The starting design is a 118-residue nanobody that sits across helices and strands of its target, a RelE/ParE family toxin from a type II toxin-antitoxin system.

Target sequence: MPTFKKEALRLSEWVVKEHPDFFKDLDKISTNNLGIFYKKKQKIKQNPLRFKHLSGGPNCYREAITDNIRLVYYVKSNVIWLLTIGRHNDAYKNYVKRLHSLREKLE

Starting binder sequence: EVQLVESGGGLVQPGGSLTLSCAASGFISSISHMAWYRQAPGKKRELVAAITSSGKTAYMDSVKGRFTISRDNAKNSVYLQMNSLRAEDTAVYYCARSGFLSGGSESWGQGTLVTVSS

Every structure here is predicted, and every verdict on binding is computed from those structures rather than measured. Numbering runs sequentially along each chain, not by an antibody scheme, and residues are the binder's unless called the target's.

In CDR2, T52, S53 and S54 hydrogen-bond to target D27, while A50, A58 and framework L47 gather around target Y38. H33 in CDR1 lies against target F23. CDR3 rests F100 on target P20, W81 and K105.

Does H33M with S105W favour predicted binding or disfavour it? It disfavours it. Methionine cannot replace the histidine's hydrogen bond to the backbone of target F23, and tryptophan adds bulk where S105 grazes target K17. Either might be responsible, but the variant has no reliable placement to inspect.

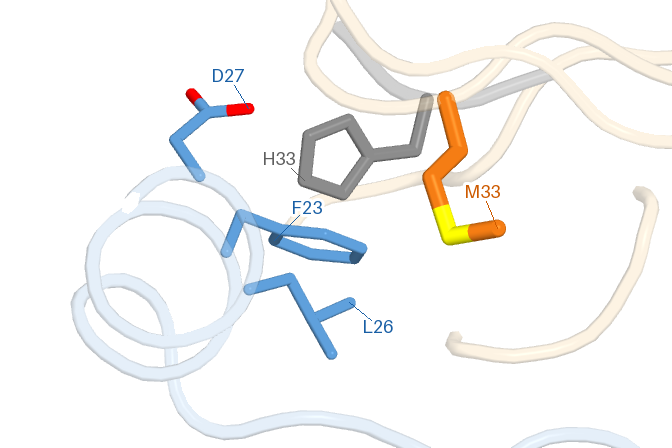
H33M near target F23, L26 and D27, with the old side chain gray, the new one orange and target residues blue. Dashes in these pictures mark polar contacts in a single prediction; the text follows the consensus of the predictions, so the two can differ.

Are T57Q and A58E expected to increase affinity? No, a decrease is expected, and the binder's position becomes uncertain. T57 only skims the target, whereas A58 nestles against target L34 and Y38, largely nonpolar neighbours that may suit a carboxylate poorly.

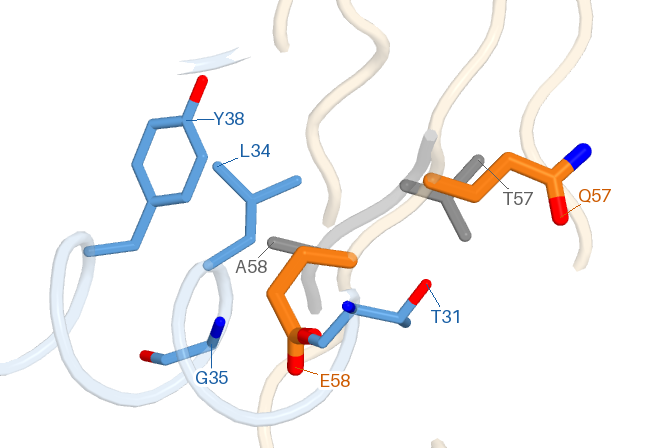
A58E and T57Q beside target T31, L34, G35 and Y38.

Could A50R, S54L and G99S boost binding? No, they likely reduce it, and no convincing complex emerges. Arginine may crowd target Y38, which alanine fits against, and leucine lacks the hydroxyl that S54 offers target D27. G99 has little contact to lose.

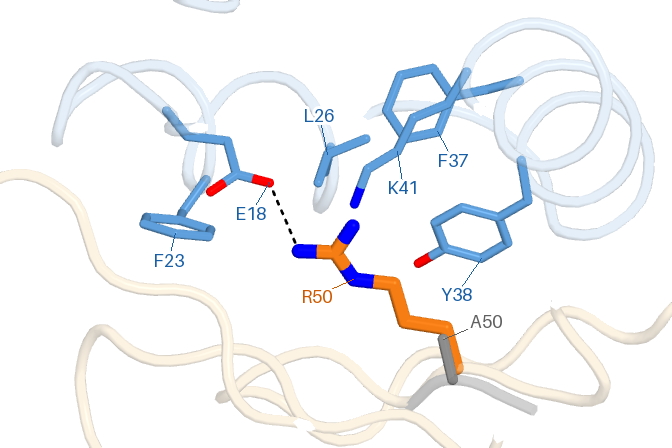
A50R among target E18, F23, L26, F37, Y38 and K41.

Is S105F with E106R an upgrade over the best design so far? No, it is a predicted sideways move, and is not kept. In CDR3, E106 sits near the like-charged target E18, but R106 sits near target K41, apparently exchanging one repulsion for another. F105 merely brushes target V15.

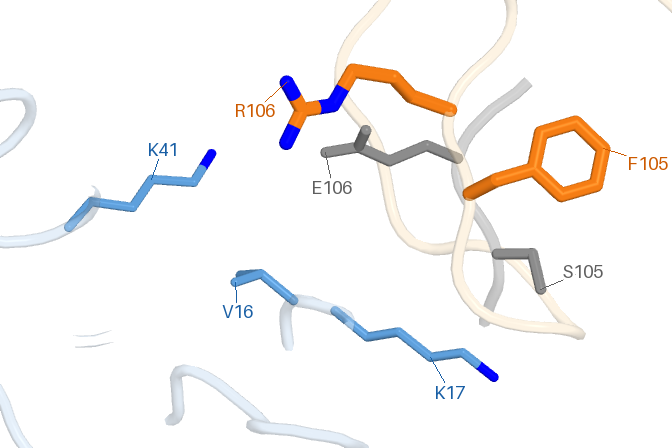
E106R and S105F near target V16, K17 and K41.

Do K56V, F100W and E106V leave affinity intact? No, predicted affinity drops. Valine lacks the long, amine-tipped arm of K56, which hydrogen-bonds to the backbone of target D27 and I29. Tryptophan enlarges the ring beside target P20, and V106 removes a charge. Without a dependable structure, the cause stays open.

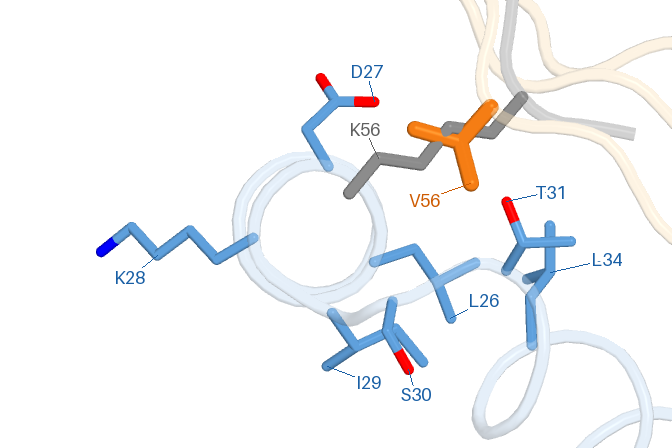
K56V beside target D27, I29, T31 and L34.

Does S29F with G104S favour binding or disfavour it? The prediction disfavours it, so the starting design still stands. S29 in CDR1 has no lasting target contact, while the backbone of G104 hydrogen-bonds to target K17. Serine might restrict that part of CDR3, though the variant cannot be placed well enough to tell.

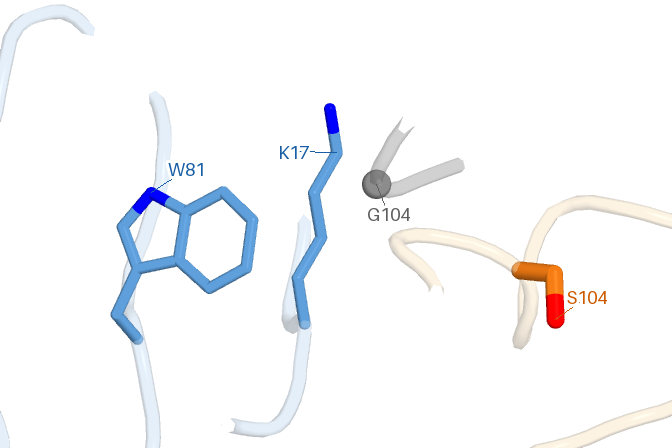
G104S near target K17 and W81, with the variant laid onto the earlier design's pose.

Are S98G and F100S expected to increase affinity? Yes, an increase is expected, and both carry forward. Position 98 lets go of target F23, and position 100 leaves target P20, W81 and K105; both now just graze target E18. H33 gains a hydrogen bond to target E18 but stops leaning on target F23, and A58 parts from target Y38. So much lost contact hardly explains a gain, though smaller side chains may let CDR3 settle differently.

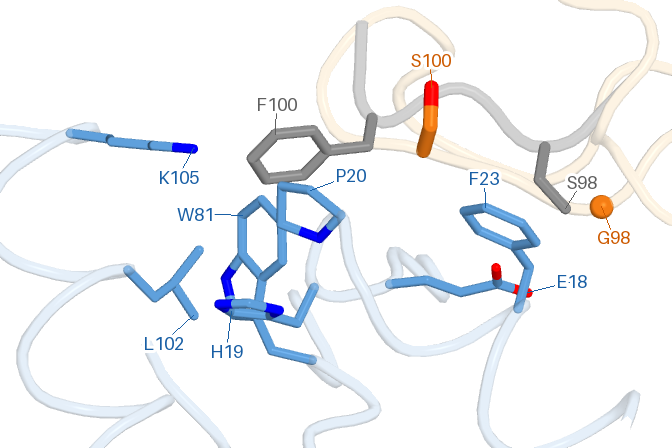
F100S and S98G with target E18, P20, F23, W81 and K105.

Could L101F, S102E and S105G boost binding? Yes, they likely do, and all three are kept. L101 rests on target P20 alone, whereas F101 also reaches target W81, L102 and K105, reclaiming the patch F100 once covered. A broad ring suits these nonpolar surfaces, including the lysine's hydrocarbon stem. Position 102 stays free and position 105 marginal. Elsewhere, H33 and A35 meet target Y38, and E106 forms a backbone-to-backbone hydrogen bond with target V16. The ring is a plausible contributor, but this trial does not isolate it.

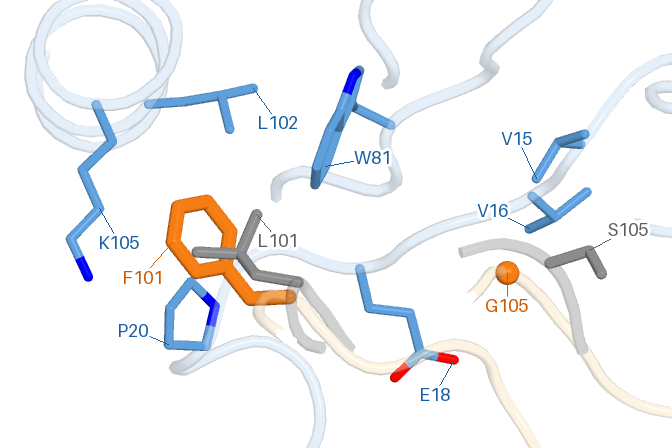
L101F and S105G with target V15, V16, P20, W81, L102 and K105.

Are K56R, T57H and G99K an upgrade? No, they are a large predicted downgrade, with no trustworthy arrangement of the chains. K56 both bonds to the target backbone and lies along target T31 and L34, a fit that arginine's broader tip may spoil. Histidine adds bulk next door, and lysine replaces a flexible glycine close to target K17, possibly bringing crowding or repulsion.

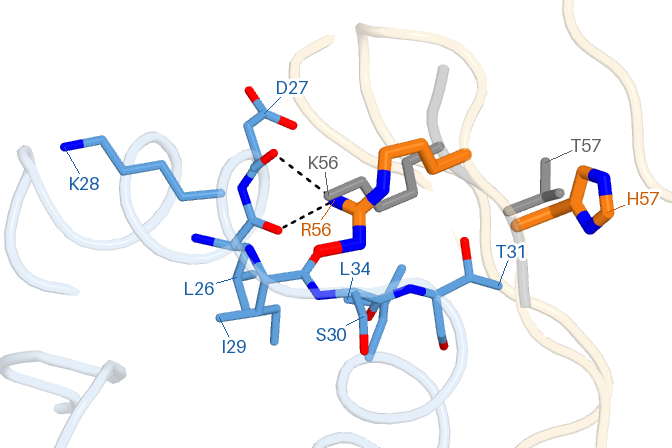
K56R and T57H beside target D27, I29, T31 and L34.

Do S100D, F101E and G104E leave affinity intact? No, computed affinity falls. E101 keeps target P20 and forms a salt bridge with target K105, but gives up target W81 and L102. D100 and E104 only brush target K17, and E106 loses its backbone bond to target V16. The new charge pair seems insufficient to repay these losses.

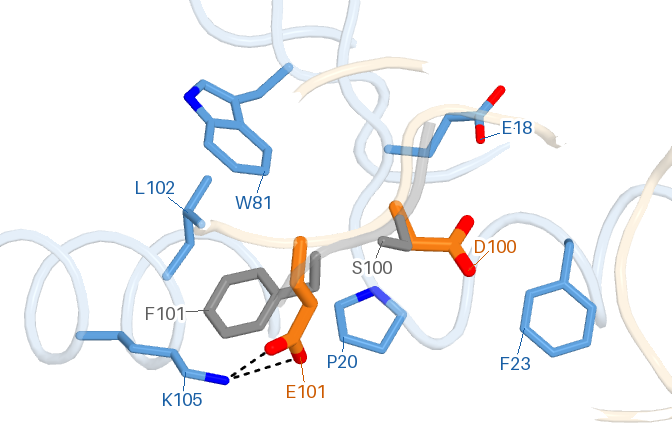
F101E and S100D with target E18, P20, W81, L102 and K105.

Does S32F with H33A favour modelled binding or disfavour it? It disfavours it. In the best design so far, H33 hydrogen-bonds to target E18 and Y38 and presses against target L26 and Y38. Alanine surrenders all this and joins the previously unengaged position 32 against target F23. A35 also loses target Y38. A salt bridge from D61 to target K39 and a backbone bond from G99 to target E18 apparently fail to compensate.

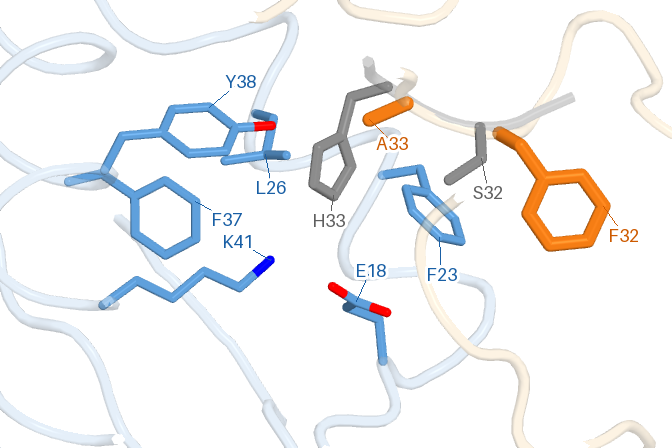
H33A and S32F among target E18, F23, L26, F37 and Y38.

Are H33A and S54G expected to increase affinity? No, little change is expected, and neither is kept. The histidine's hydrogen bonds vanish again, but A33 stays lightly in touch with target L26 and Y38, and I31 picks up target F23. G54 still bonds to target D27, through its backbone. Losing H33 is therefore tolerable in some company.

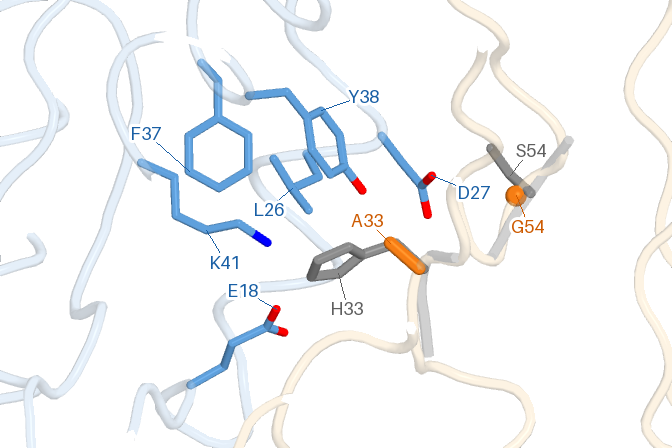
H33A and S54G with target E18, L26, D27 and Y38.

Could S29F with H33A boost binding? No, it likely reduces it greatly. Position 29 has no steady contact before or after. As with S32F and H33A, A33 moves against target F23, A35 loses target Y38, and D61 and G99 gain the same bonds. An added CDR1 phenylalanine may shift the loop unfavourably, but the contacts do not explain the size of this drop.

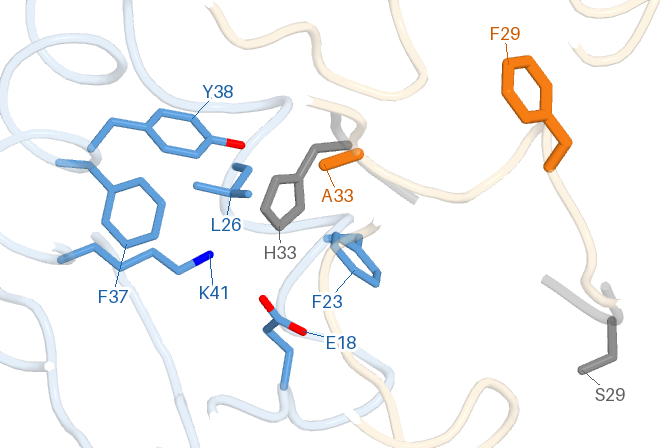
H33A and S29F with target E18, F23, L26, F37 and Y38.

Is S54G with F101I an upgrade? No, the prediction is level, and the pair is set aside. G54 again holds target D27 by its backbone. Isoleucine retains only target P20 from the ring's patch, while T52 gains target L26. Full coverage of that patch thus seems dispensable here, with position 101 still hydrophobic.

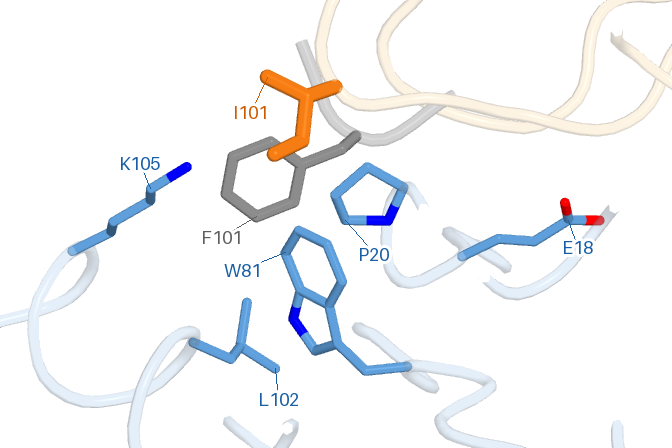
F101I beside target P20, W81, L102 and K105.

Do A58H and G98S leave affinity unchanged? No, predicted affinity actually rises, and both are adopted. Where alanine meets only target L34, histidine also covers target G35 and hydrogen-bonds to the backbone of target T31. Lacking a side chain, that glycine plausibly leaves room for a ring against the helix. G98S restores the original serine and still only grazes target E18. Meanwhile I31 gains target F23, H33 gains target F37, and the backbone of G103 bonds to target K17. The contacts point toward H58, although neither mutation is tested alone.

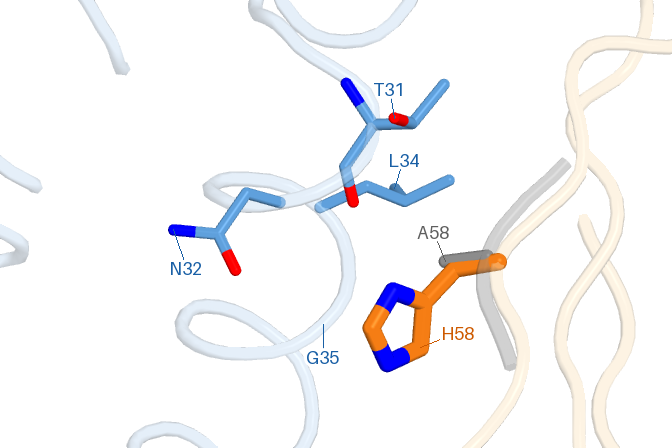
A58H beside target T31, N32, L34 and G35.

Do I31T, S53N and S100M favour predicted binding or disfavour it? They strongly disfavour it. The smaller, more polar T31 nearly loses target F23, H33 no longer lies snugly against target E18 and F37, and A35 leaves target Y38. M100 does reach target P20, and the backbones of N53 and S54 bond to target D27, but these additions seem not to offset a looser hold on the target's aromatic residues.

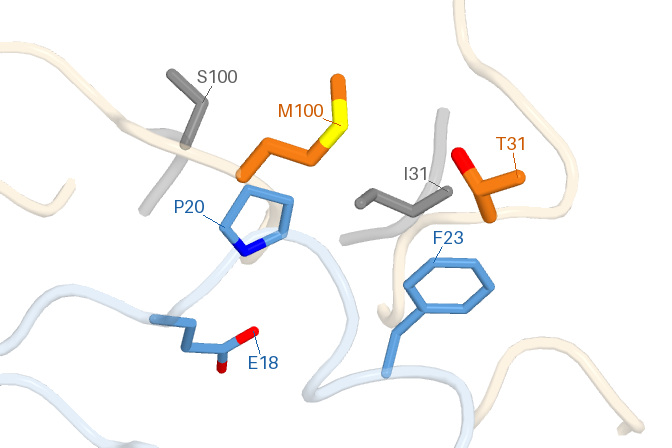
S100M and I31T near target E18, P20 and F23.

The best design overall carries A58H, F100S, L101F, S102E and S105G. Its predicted binding is far better than the starting design's, and its interface is modelled with moderate confidence.

Final binder sequence: EVQLVESGGGLVQPGGSLTLSCAASGFISSISHMAWYRQAPGKKRELVAAITSSGKTHYMDSVKGRFTISRDNAKNSVYLQMNSLRAEDTAVYYCARSGSFEGGGESWGQGTLVTVSS

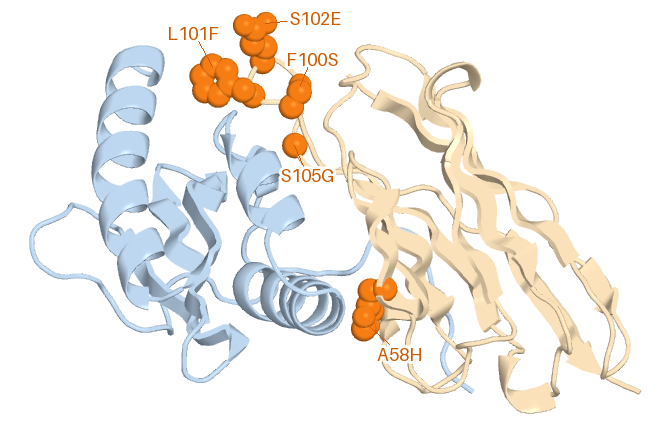
The final complex, with the target pale blue, the binder pale orange and side chains that differ from the start as orange spheres.

The predictions favour a binder that covers the target's aromatic helical surface: hydrophobic I31 on target F23, compact A35 and A50 with L47 around target Y38, and H33 linking target E18 and Y38, though alanine passes there in one combination. In CDR2, they favour small hydrogen-bond donors at 52 and 54 for target D27, with lysine at 56 and histidine at 58 bonding to the target backbone while lying on target L34.

In CDR3, they favour small residues at 99, 100, 104 and 105 and a hydrophobic one at 101, facing target P20. E106 pairs with the backbone of target V16 and forms salt bridges with target K41 and K45, while framework Y37 and W108 meet target Q42. Since every trial combines mutations, the cautions are tentative: avoid phenylalanine at 29 or 32, a polar residue at 31, and new charges at 50, 58, 99, 100, 101 or 104.